Designing a minibinder against a DUF4280 domain-containing protein from Bacteroidota

The binder covered a surface made mostly of loops, with a little strand alongside, where exposed nonpolar side chains lay among polar and charged ones. The target was a DUF4280 domain-containing protein from Bacteroidota, possibly just one domain of it, and the binder was a helical miniprotein of 66 residues. All structures and outcomes here came from a structural model, so they are plausible predictions that have not been checked by experiment.

Target sequence: MGQKYLVCQGAICKCDFGSATDTLKVLTQNKHYINDQEGKTKLTATHKDIGKTFEKNSFGSCAKMNNNPCQALITEWSGFYKNITLAYNGGGKALLEDSKATCPAGGKDCIKIIKHGQTVEISNRI

Starting binder sequence: MSSDEMDAMVPDAGKRFQELKKKYKNLSKKEQKKKVKKMVEEVFIKYGNDSPKMFAAMIEMYANML

The predicted pose of the binder on its target:
């Protein structure tokens, strides 16, 4: 029975209006990890992981800004899983692989996750 | 705010920013940033946007383009 994967630091995301991918950084907590064989690098991503939450904070150029450089300034996540709440970042709720992010240029849900970031052998899903 | 409202707001804000940048190019960056904040306020009023996070993000985005 197929389920949705939880998302962690290292997830690869794209923007509908961007020219390149970027890699999710979890900066809101450093205590809770998921499905990492080494157990030390795959911090759980939550809906609290907004703002400058990517390694480059850029999806390349932005079609909505006349192809000026992207400034990935995340304002919210949608589609997170309300039944998994972390104790470490003010009640962050776990992101799912189909969660989407919003930025001021691209608009609501313009940023999608294309790789959830977990290791394949031991993956947390719902 | 709906996707349709964002589709209208962003191009309008972009046009206002280009006019602002041209009009105020001889002001200091500090003063130009004040103009950006005022422009974003006007756009938010025009389109009925009340998101504090979107407001702050939009100001930062355009300020970085000065």
């Amino acid at each position: 029975m197929g389920q949705k994967y939880l998302v962690c630091q290292g997830a690869i995301c794209k923007c509908d209006f961007g020219s390149a991918t970027d890699t999710l950084k979890v900066l809101t907590q450093n205590k809770h990890y998921i499905n990492d064989q080494e157990g030390k690098t795959k911090l759980t991503a939550t809906h609290k992981d907004i703002g400058k939450t990517f390694e480059k904070n850029s999806f390349g150029s932005c079609a909505k800004m006349n192809n000026n450089p992207c400034q990935a300034l995340i304002t919210e996540w949608s589609g997170f899983y309300k039944n998994i709440t972390l104790a470490y970042n003010g009640g962050g709720k776990a992101l799912l692989e189909d969660s989407k992010a919003t930025c001021p240029a691209g608009g609501k849900d313009c940023i999608k996750i294309i790789k959830h970031g977990q290791t394949v052998e031991i993956s947390n899903r719902i | 705010m709906s996707s349709d409202e964002m589709d209208a707001m962003v191009p309008d804000a972009g046009k206002r920013f280009q006019e602002l940048k041209k009009k105020y190019k001889n002001l200091s960056k500090k003063e130009q940033k004040k103009k950006v904040k005022k422009m974003v306020e006007e756009v938010f009023i025009k389109y009925g946007n009340d998101s504090p996070k979107m407001f702050a993000a939009m100001i930062e985005m355009y300020a970085n383009m000065l």

At the start, the binder's third helix made most of the contact. Its Met54, Ala57, Met58 and Met61 gathered around target Pro104, while its Met61, Tyr62 and Met65 lay against the target's own Met65. Binder Glu60 formed a salt bridge with target Lys52, and binder Asn64 hydrogen-bonded to target Gln71. From the first helix, Met6 and Val10 reached target Gly107 and Ala105, respectively.

The first design combined D7N in the first helix with N49S in a loop, and it ranked higher than the start. Neither position touched the target steadily before or after, although binder Met6 picked up a contact with target Thr102. The contacts did not really explain the gain or show which replacement mattered. Both were carried forward in the best design so far.

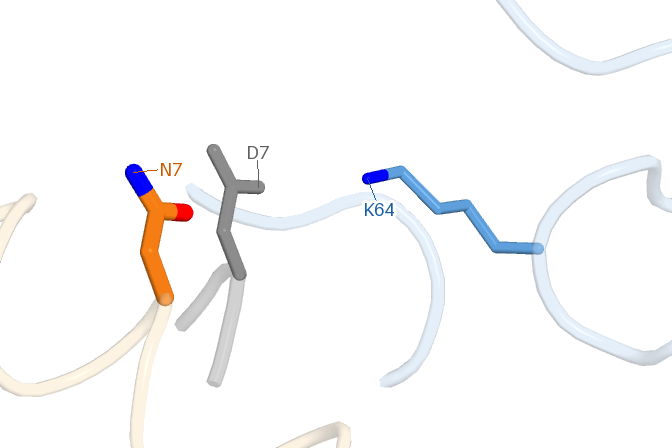
D7N near target Lys64, with the old side chain in gray, the new one in orange and target residues in blue. Only one of the repeated predictions is pictured each time, with dashes for its possible hydrogen bonds; some don't hold up in repeat predictions, and the text doesn't count them.

N64L, near the end of the third helix, lowered the predicted affinity. Leucine still rested on target Gln71 but could not make the hydrogen bond that asparagine had. Binder Met61 also lost its backbone hydrogen bond to Gln71 and its contact with target Met65, suggesting that the polar link helped seat this end of the helix. Asn64 stayed.

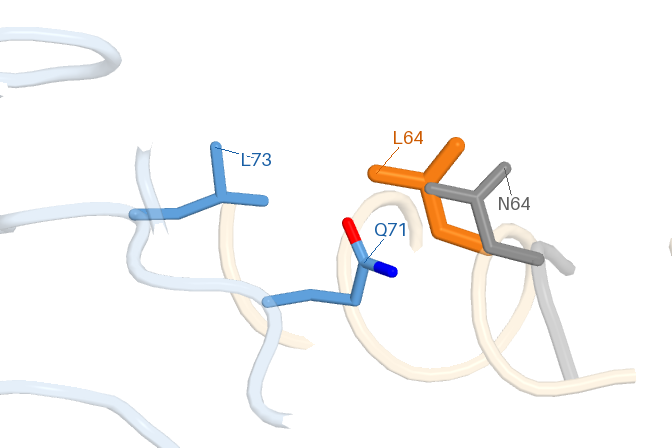
N64L beside target Gln71 and Leu73.

With K53E and E60N together in the third helix, the design ranked far lower. The model could no longer place the binder reliably, so there were no new contacts to read. Binder Lys53 had lain against target Ile50, and Glu60 had paired with target Lys52 while touching Leu73. Neutral asparagine cannot form that salt bridge, a plausible cost, but the charge reversal at 53 may also have contributed.

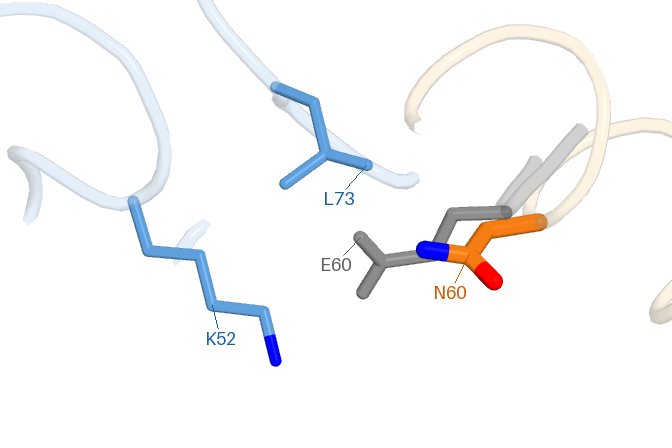
E60N with target Lys52 and Leu73.

Pairing A57K with E60D made the predicted affinity much lower and left the binding position uncertain. Binder Ala57 had sat against target Pro104, where a long, charged lysine may not have fitted. Aspartate kept the negative charge at 60 but had less reach toward target Lys52. Either could have been responsible.

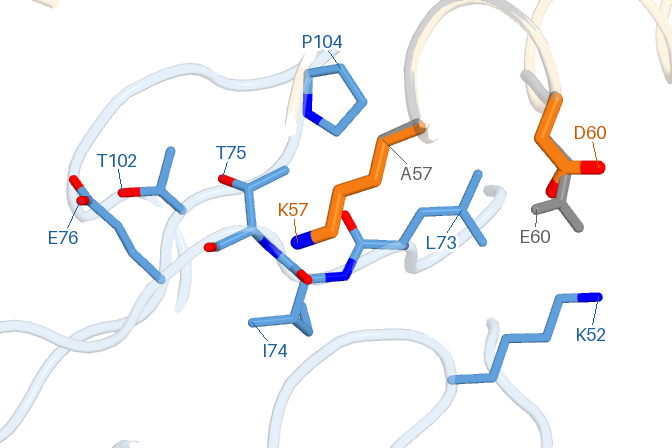
A57K and E60D laid onto the earlier design's pose, with target residues including Lys52, Leu73, Thr75 and Pro104.

The next design carried A57G and M58F and also ranked far lower, with no dependable model of the complex. Binder Ala57 had packed against target Pro104, which Met58 only grazed in the best design so far. Glycine removes the methyl group and tends to destabilize a helix, while phenylalanine puts a rigid ring in place of a flexible chain. Their effects could not be separated.

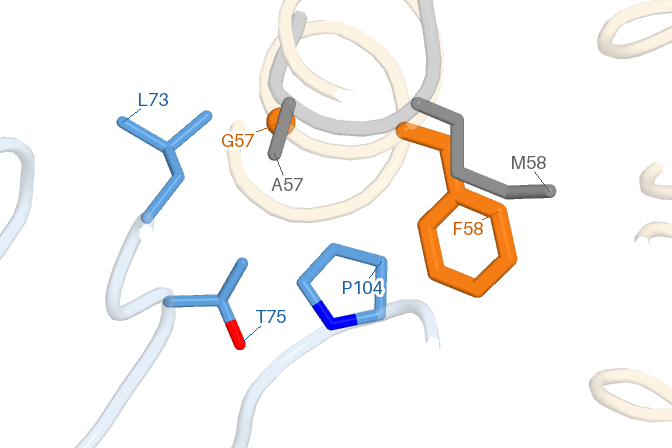
A57G and M58F near target Leu73, Thr75 and Pro104.

A57W on its own sharply lowered the predicted affinity. The binder's placement became unreliable, and this time position 57 alone was responsible. The likely reading was that alanine let the helix lie close against target Pro104, leaving no room for an indole ring.

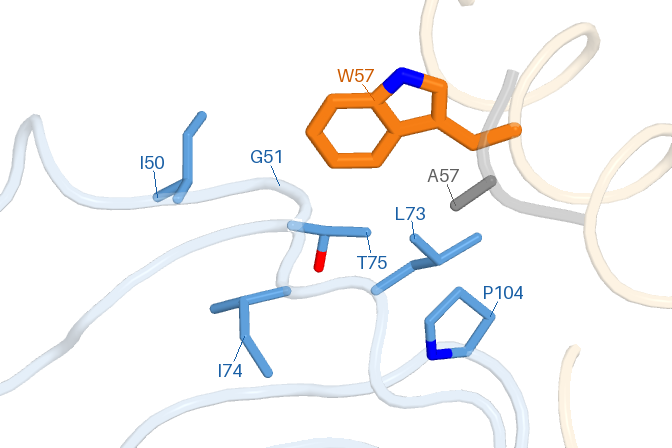
A57W among target Ile50, Leu73, Thr75 and Pro104.

One position along, M58W ranked far below the best design so far. The model found no convincing arrangement for the pair, even though binder Met58 had only brushed target Pro104. A light contact need not mean spare room: tryptophan may have crowded the interface or disturbed the binder's own helix packing.

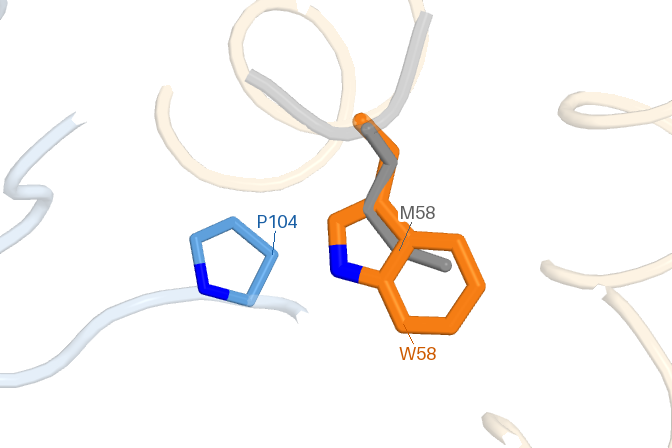
M58W next to target Pro104.

Predicted affinity was much lower with A57R as well. No trustworthy complex emerged to replace the one in which binder Ala57 met target Pro104. Arginine is flexible and charged, whereas tryptophan is rigid and aromatic, so their shared result pointed to size as the probable problem.

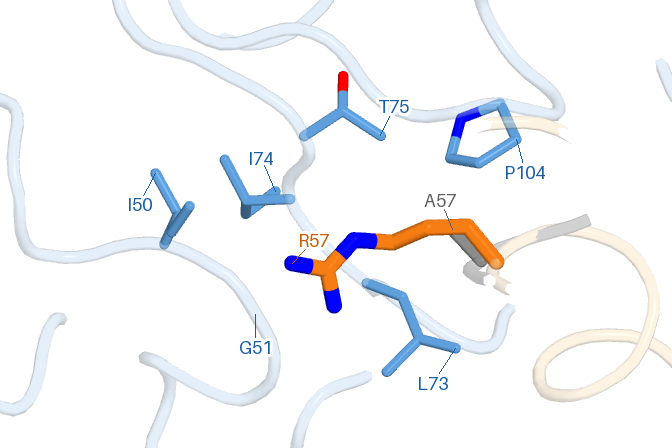
A57R with target Ile50, Leu73, Thr75 and Pro104.

M6R in the first helix, combined with A57L, ranked far lower and gave no settled binding position. Binder Met6 had touched target Thr102 and Gly107, and arginine would have brought a positive charge near target Lys108. Leucine at 57 was consistent with the crowding inferred at Pro104, but this design did not test it alone.

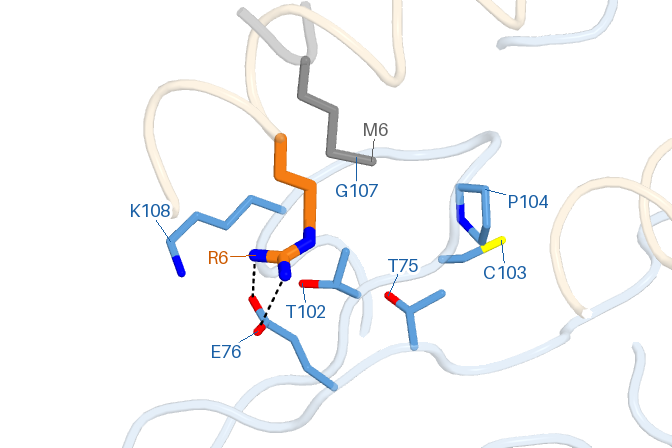
M6R near target Thr102, Pro104, Gly107 and Lys108.

Replacing two third-helix methionines, through M54Q and M61K, brought a large drop in predicted affinity. The model could not dock this design with confidence. Binder Met54 had covered target Thr75 and Pro104, and Met61 had stretched across target Met65, Gln71, Pro104 and Ala105. Polar and charged groups are costly to bury on such a largely nonpolar patch, which probably explained the drop, though the share of each was unknown.

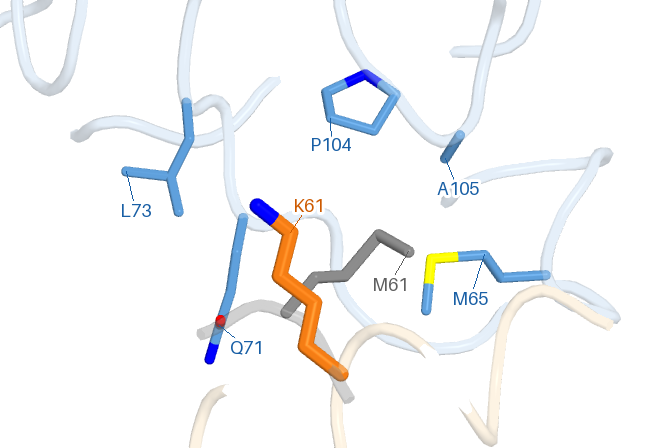
M61K among target Met65, Gln71, Leu73, Pro104 and Ala105.

The design with E60Y and N64Q ranked much lower, again without a reliable complex. Tyrosine removed the charge that binder Glu60 had offered target Lys52. Glutamine kept the amide of binder Asn64 but set it one carbon farther out, perhaps unsuitably for target Gln71. Neither replacement was isolated, and the first design remained the best design so far.

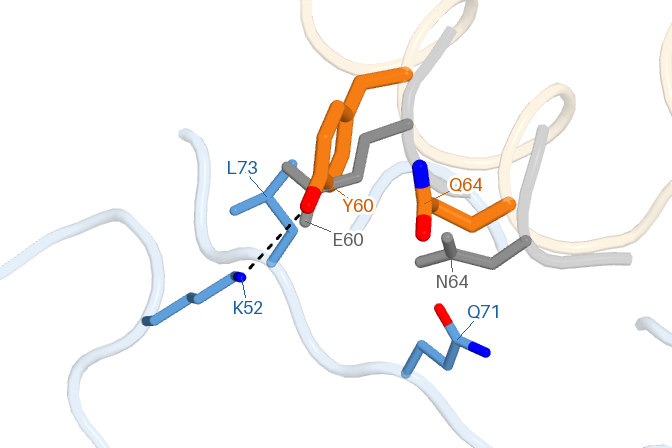
E60Y and N64Q facing target Lys52, Gln71 and Leu73.

P11D, in the first helix, made the predicted affinity much higher. Binder Pro11 had made no steady contact, whereas aspartate formed a salt bridge with target Lys64. The neighboring contacts shifted too: binder Ser3 met target Lys108, Asn7 hydrogen-bonded to that residue's backbone, and Val10 gained Gly107, while Met6 left Thr102 and Gly107. Besides adding a charge pair, removing a proline may have let the helix settle better against the target. This became the best design so far.

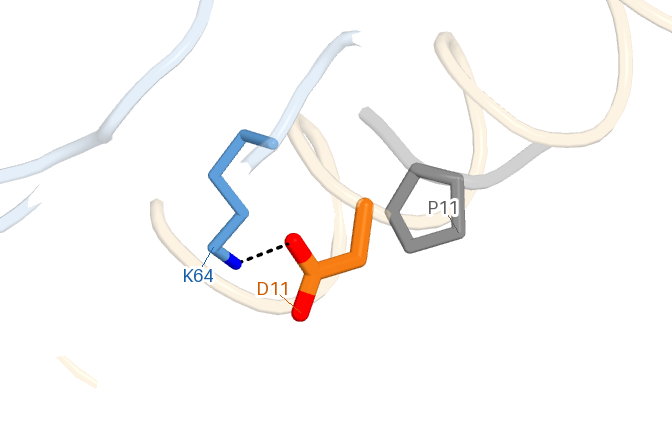
P11D with target Lys64.

V10T and F44M together left the ranking about the same. Binder Val10 had touched target Pro104, Ala105 and Gly107, and threonine, similar in shape but more polar, kept Pro104 and Gly107. Position 44, in the second helix, had no steady target contact with either side chain. Neither replacement was kept.

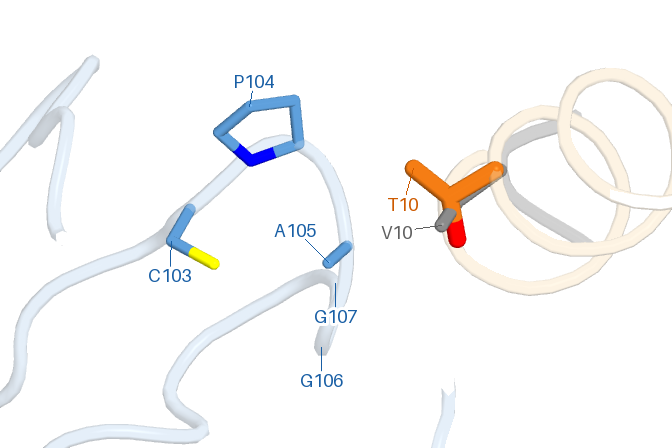
V10T beside target Pro104, Ala105 and Gly107.

N64K with M65Y changed the predicted affinity very little. The binder's new Lys64 lost the hydrogen bond to target Gln71 and came close to the like charge of target Lys52, and binder Met61 lost its hold on Gln71. Meanwhile, binder Tyr65 kept the methionine's contacts with target Met65 and Asn68, added Gln71, and hydrogen-bonded to the backbone of Pro69 and Gln71. Binder Phe17 and Gln18 also reached target Met65 and Asn66, respectively. Gains and losses may have cancelled, and the pair was not carried forward.

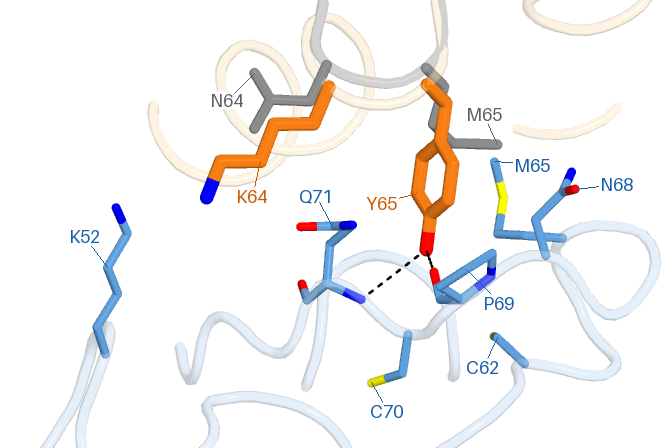
M65Y and N64K with target residues including Lys52, Met65, Asn68, Pro69 and Gln71.

The A63Q design ranked roughly level with the best design so far and was set aside. Although binder position 63 lay in the third helix, neither alanine nor glutamine touched the target steadily, which probably explained why extra bulk was tolerated here.

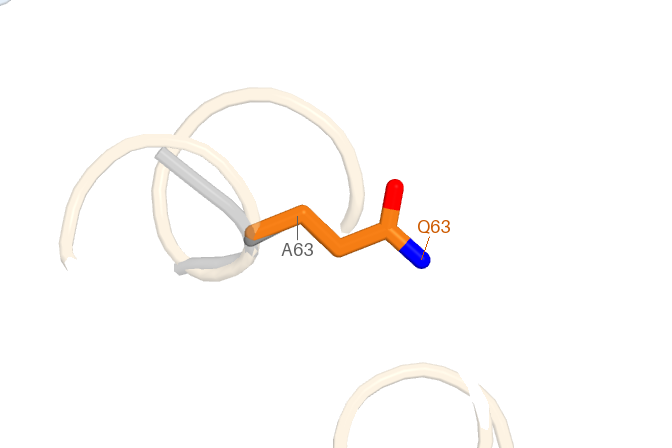
A63Q, with no target residue close enough to be drawn.

Predicted affinity was lower when D11Q was combined with K53L. Neutral glutamine at binder position 11 gave up the salt bridge with target Lys64 and made no steady contact. Leucine at 53 kept target Ile50 but lost Thr75, which the longer lysine had reached. The result fitted a role for the Asp11 charge, although the loss at 53 might have mattered too.

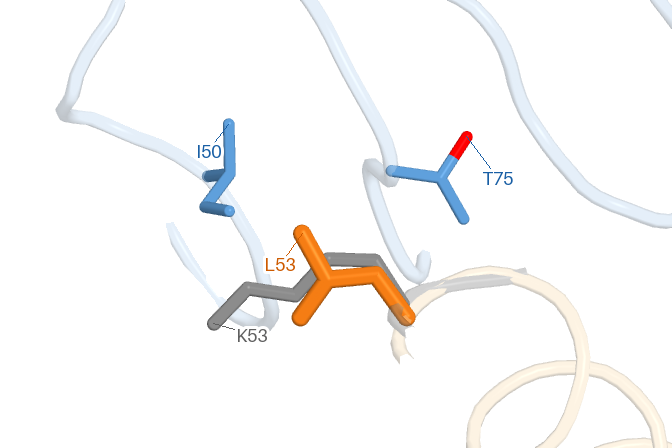
K53L with target Ile50 and Thr75.

S3A, near the binder's amino terminus, made no appreciable difference to the ranking. Alanine lay against target Lys108 as serine had, so the hydroxyl seemed dispensable. Ser3 was retained.

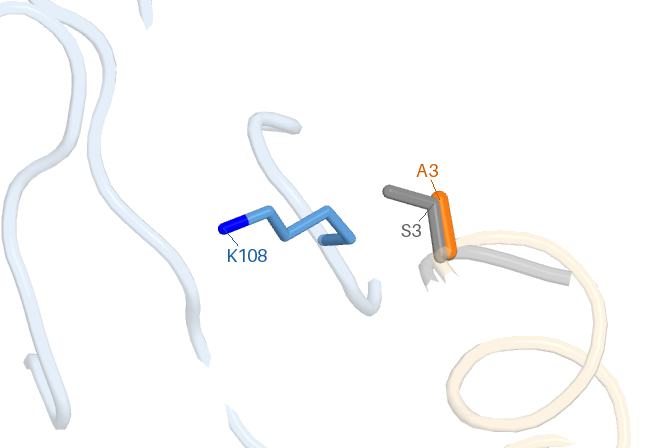
S3A next to target Lys108.

Trimming the first helix's valine with V10A lowered the predicted affinity. Alanine only skimmed target Pro104, Ala105 and Gly107, where valine had packed, and binder Met61 lost both its packing and its backbone hydrogen bond with target Gln71. Since the design containing threonine had held its rank, position 10 seemed to need enough bulk to fill this space.

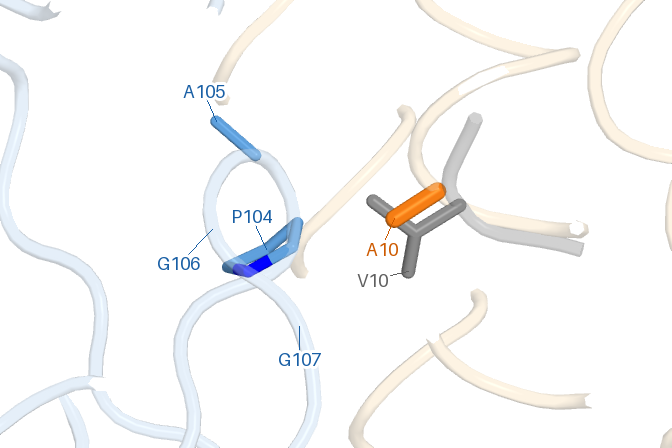
V10A with target Pro104, Ala105, Gly106 and Gly107.

M58L together with N64L ranked lower than the best design so far. Binder Leu58 kept the contact with target Pro104, but Leu64 again lacked the hydrogen bond to target Gln71, and the backbone bond from binder Met61 went with it. Binder Met65 gained a contact with Gln71, while Val10 lost target Ala105 and Gly107. N64L had already been unfavorable alone, so the drop could not be assigned to M58L.

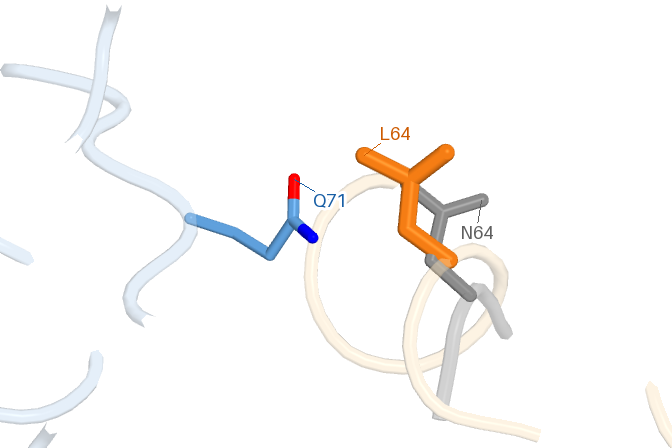
N64L beside target Gln71.

The best design overall was the one made with P11D, carrying D7N, N49S and P11D relative to the start. It ranked far higher than the starting binder, and the model was confident in its interface.

Final binder sequence: MSSDEMNAMVDDAGKRFQELKKKYKNLSKKEQKKKVKKMVEEVFIKYGSDSPKMFAAMIEMYANML

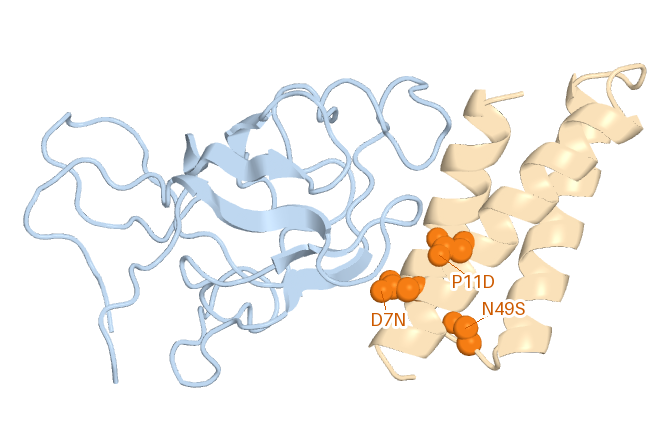
The final complex, with the target in pale blue, the binder in pale orange and the side chains that differ from the start as orange spheres.

Taken together, the predictions favored a close, nonpolar fit around target Pro104 and Met65. On the binder, that meant alanine at 57, methionines at 54 and 61, and a side chain of about valine's size at 10. Methionine suited position 58, where leucine could also reach Pro104. Binder Tyr62 and Met65 covered target Met65, and Lys53 lay across target Ile50 and Thr75, though none of these was tested alone.

Around that patch, the predictions favored well-placed polar partners: binder Asp11 for target Lys64, Glu60 for target Lys52, and Asn64 for target Gln71, with Asn7 reaching the backbone of target Lys108. The evidence was most direct for Asp11 and Asn64, since Glu60 was only ever changed alongside another residue. Binder positions 3 and 63 tolerated the replacements tried.

The predictions argued against large side chains at binder position 57, tryptophan at 58, alanine at 10, a return to proline at 11, and leucine in place of the hydrogen-bonding Asn64. With less certainty, they also disfavored making both 54 and 61 polar, or shortening or neutralizing Glu60.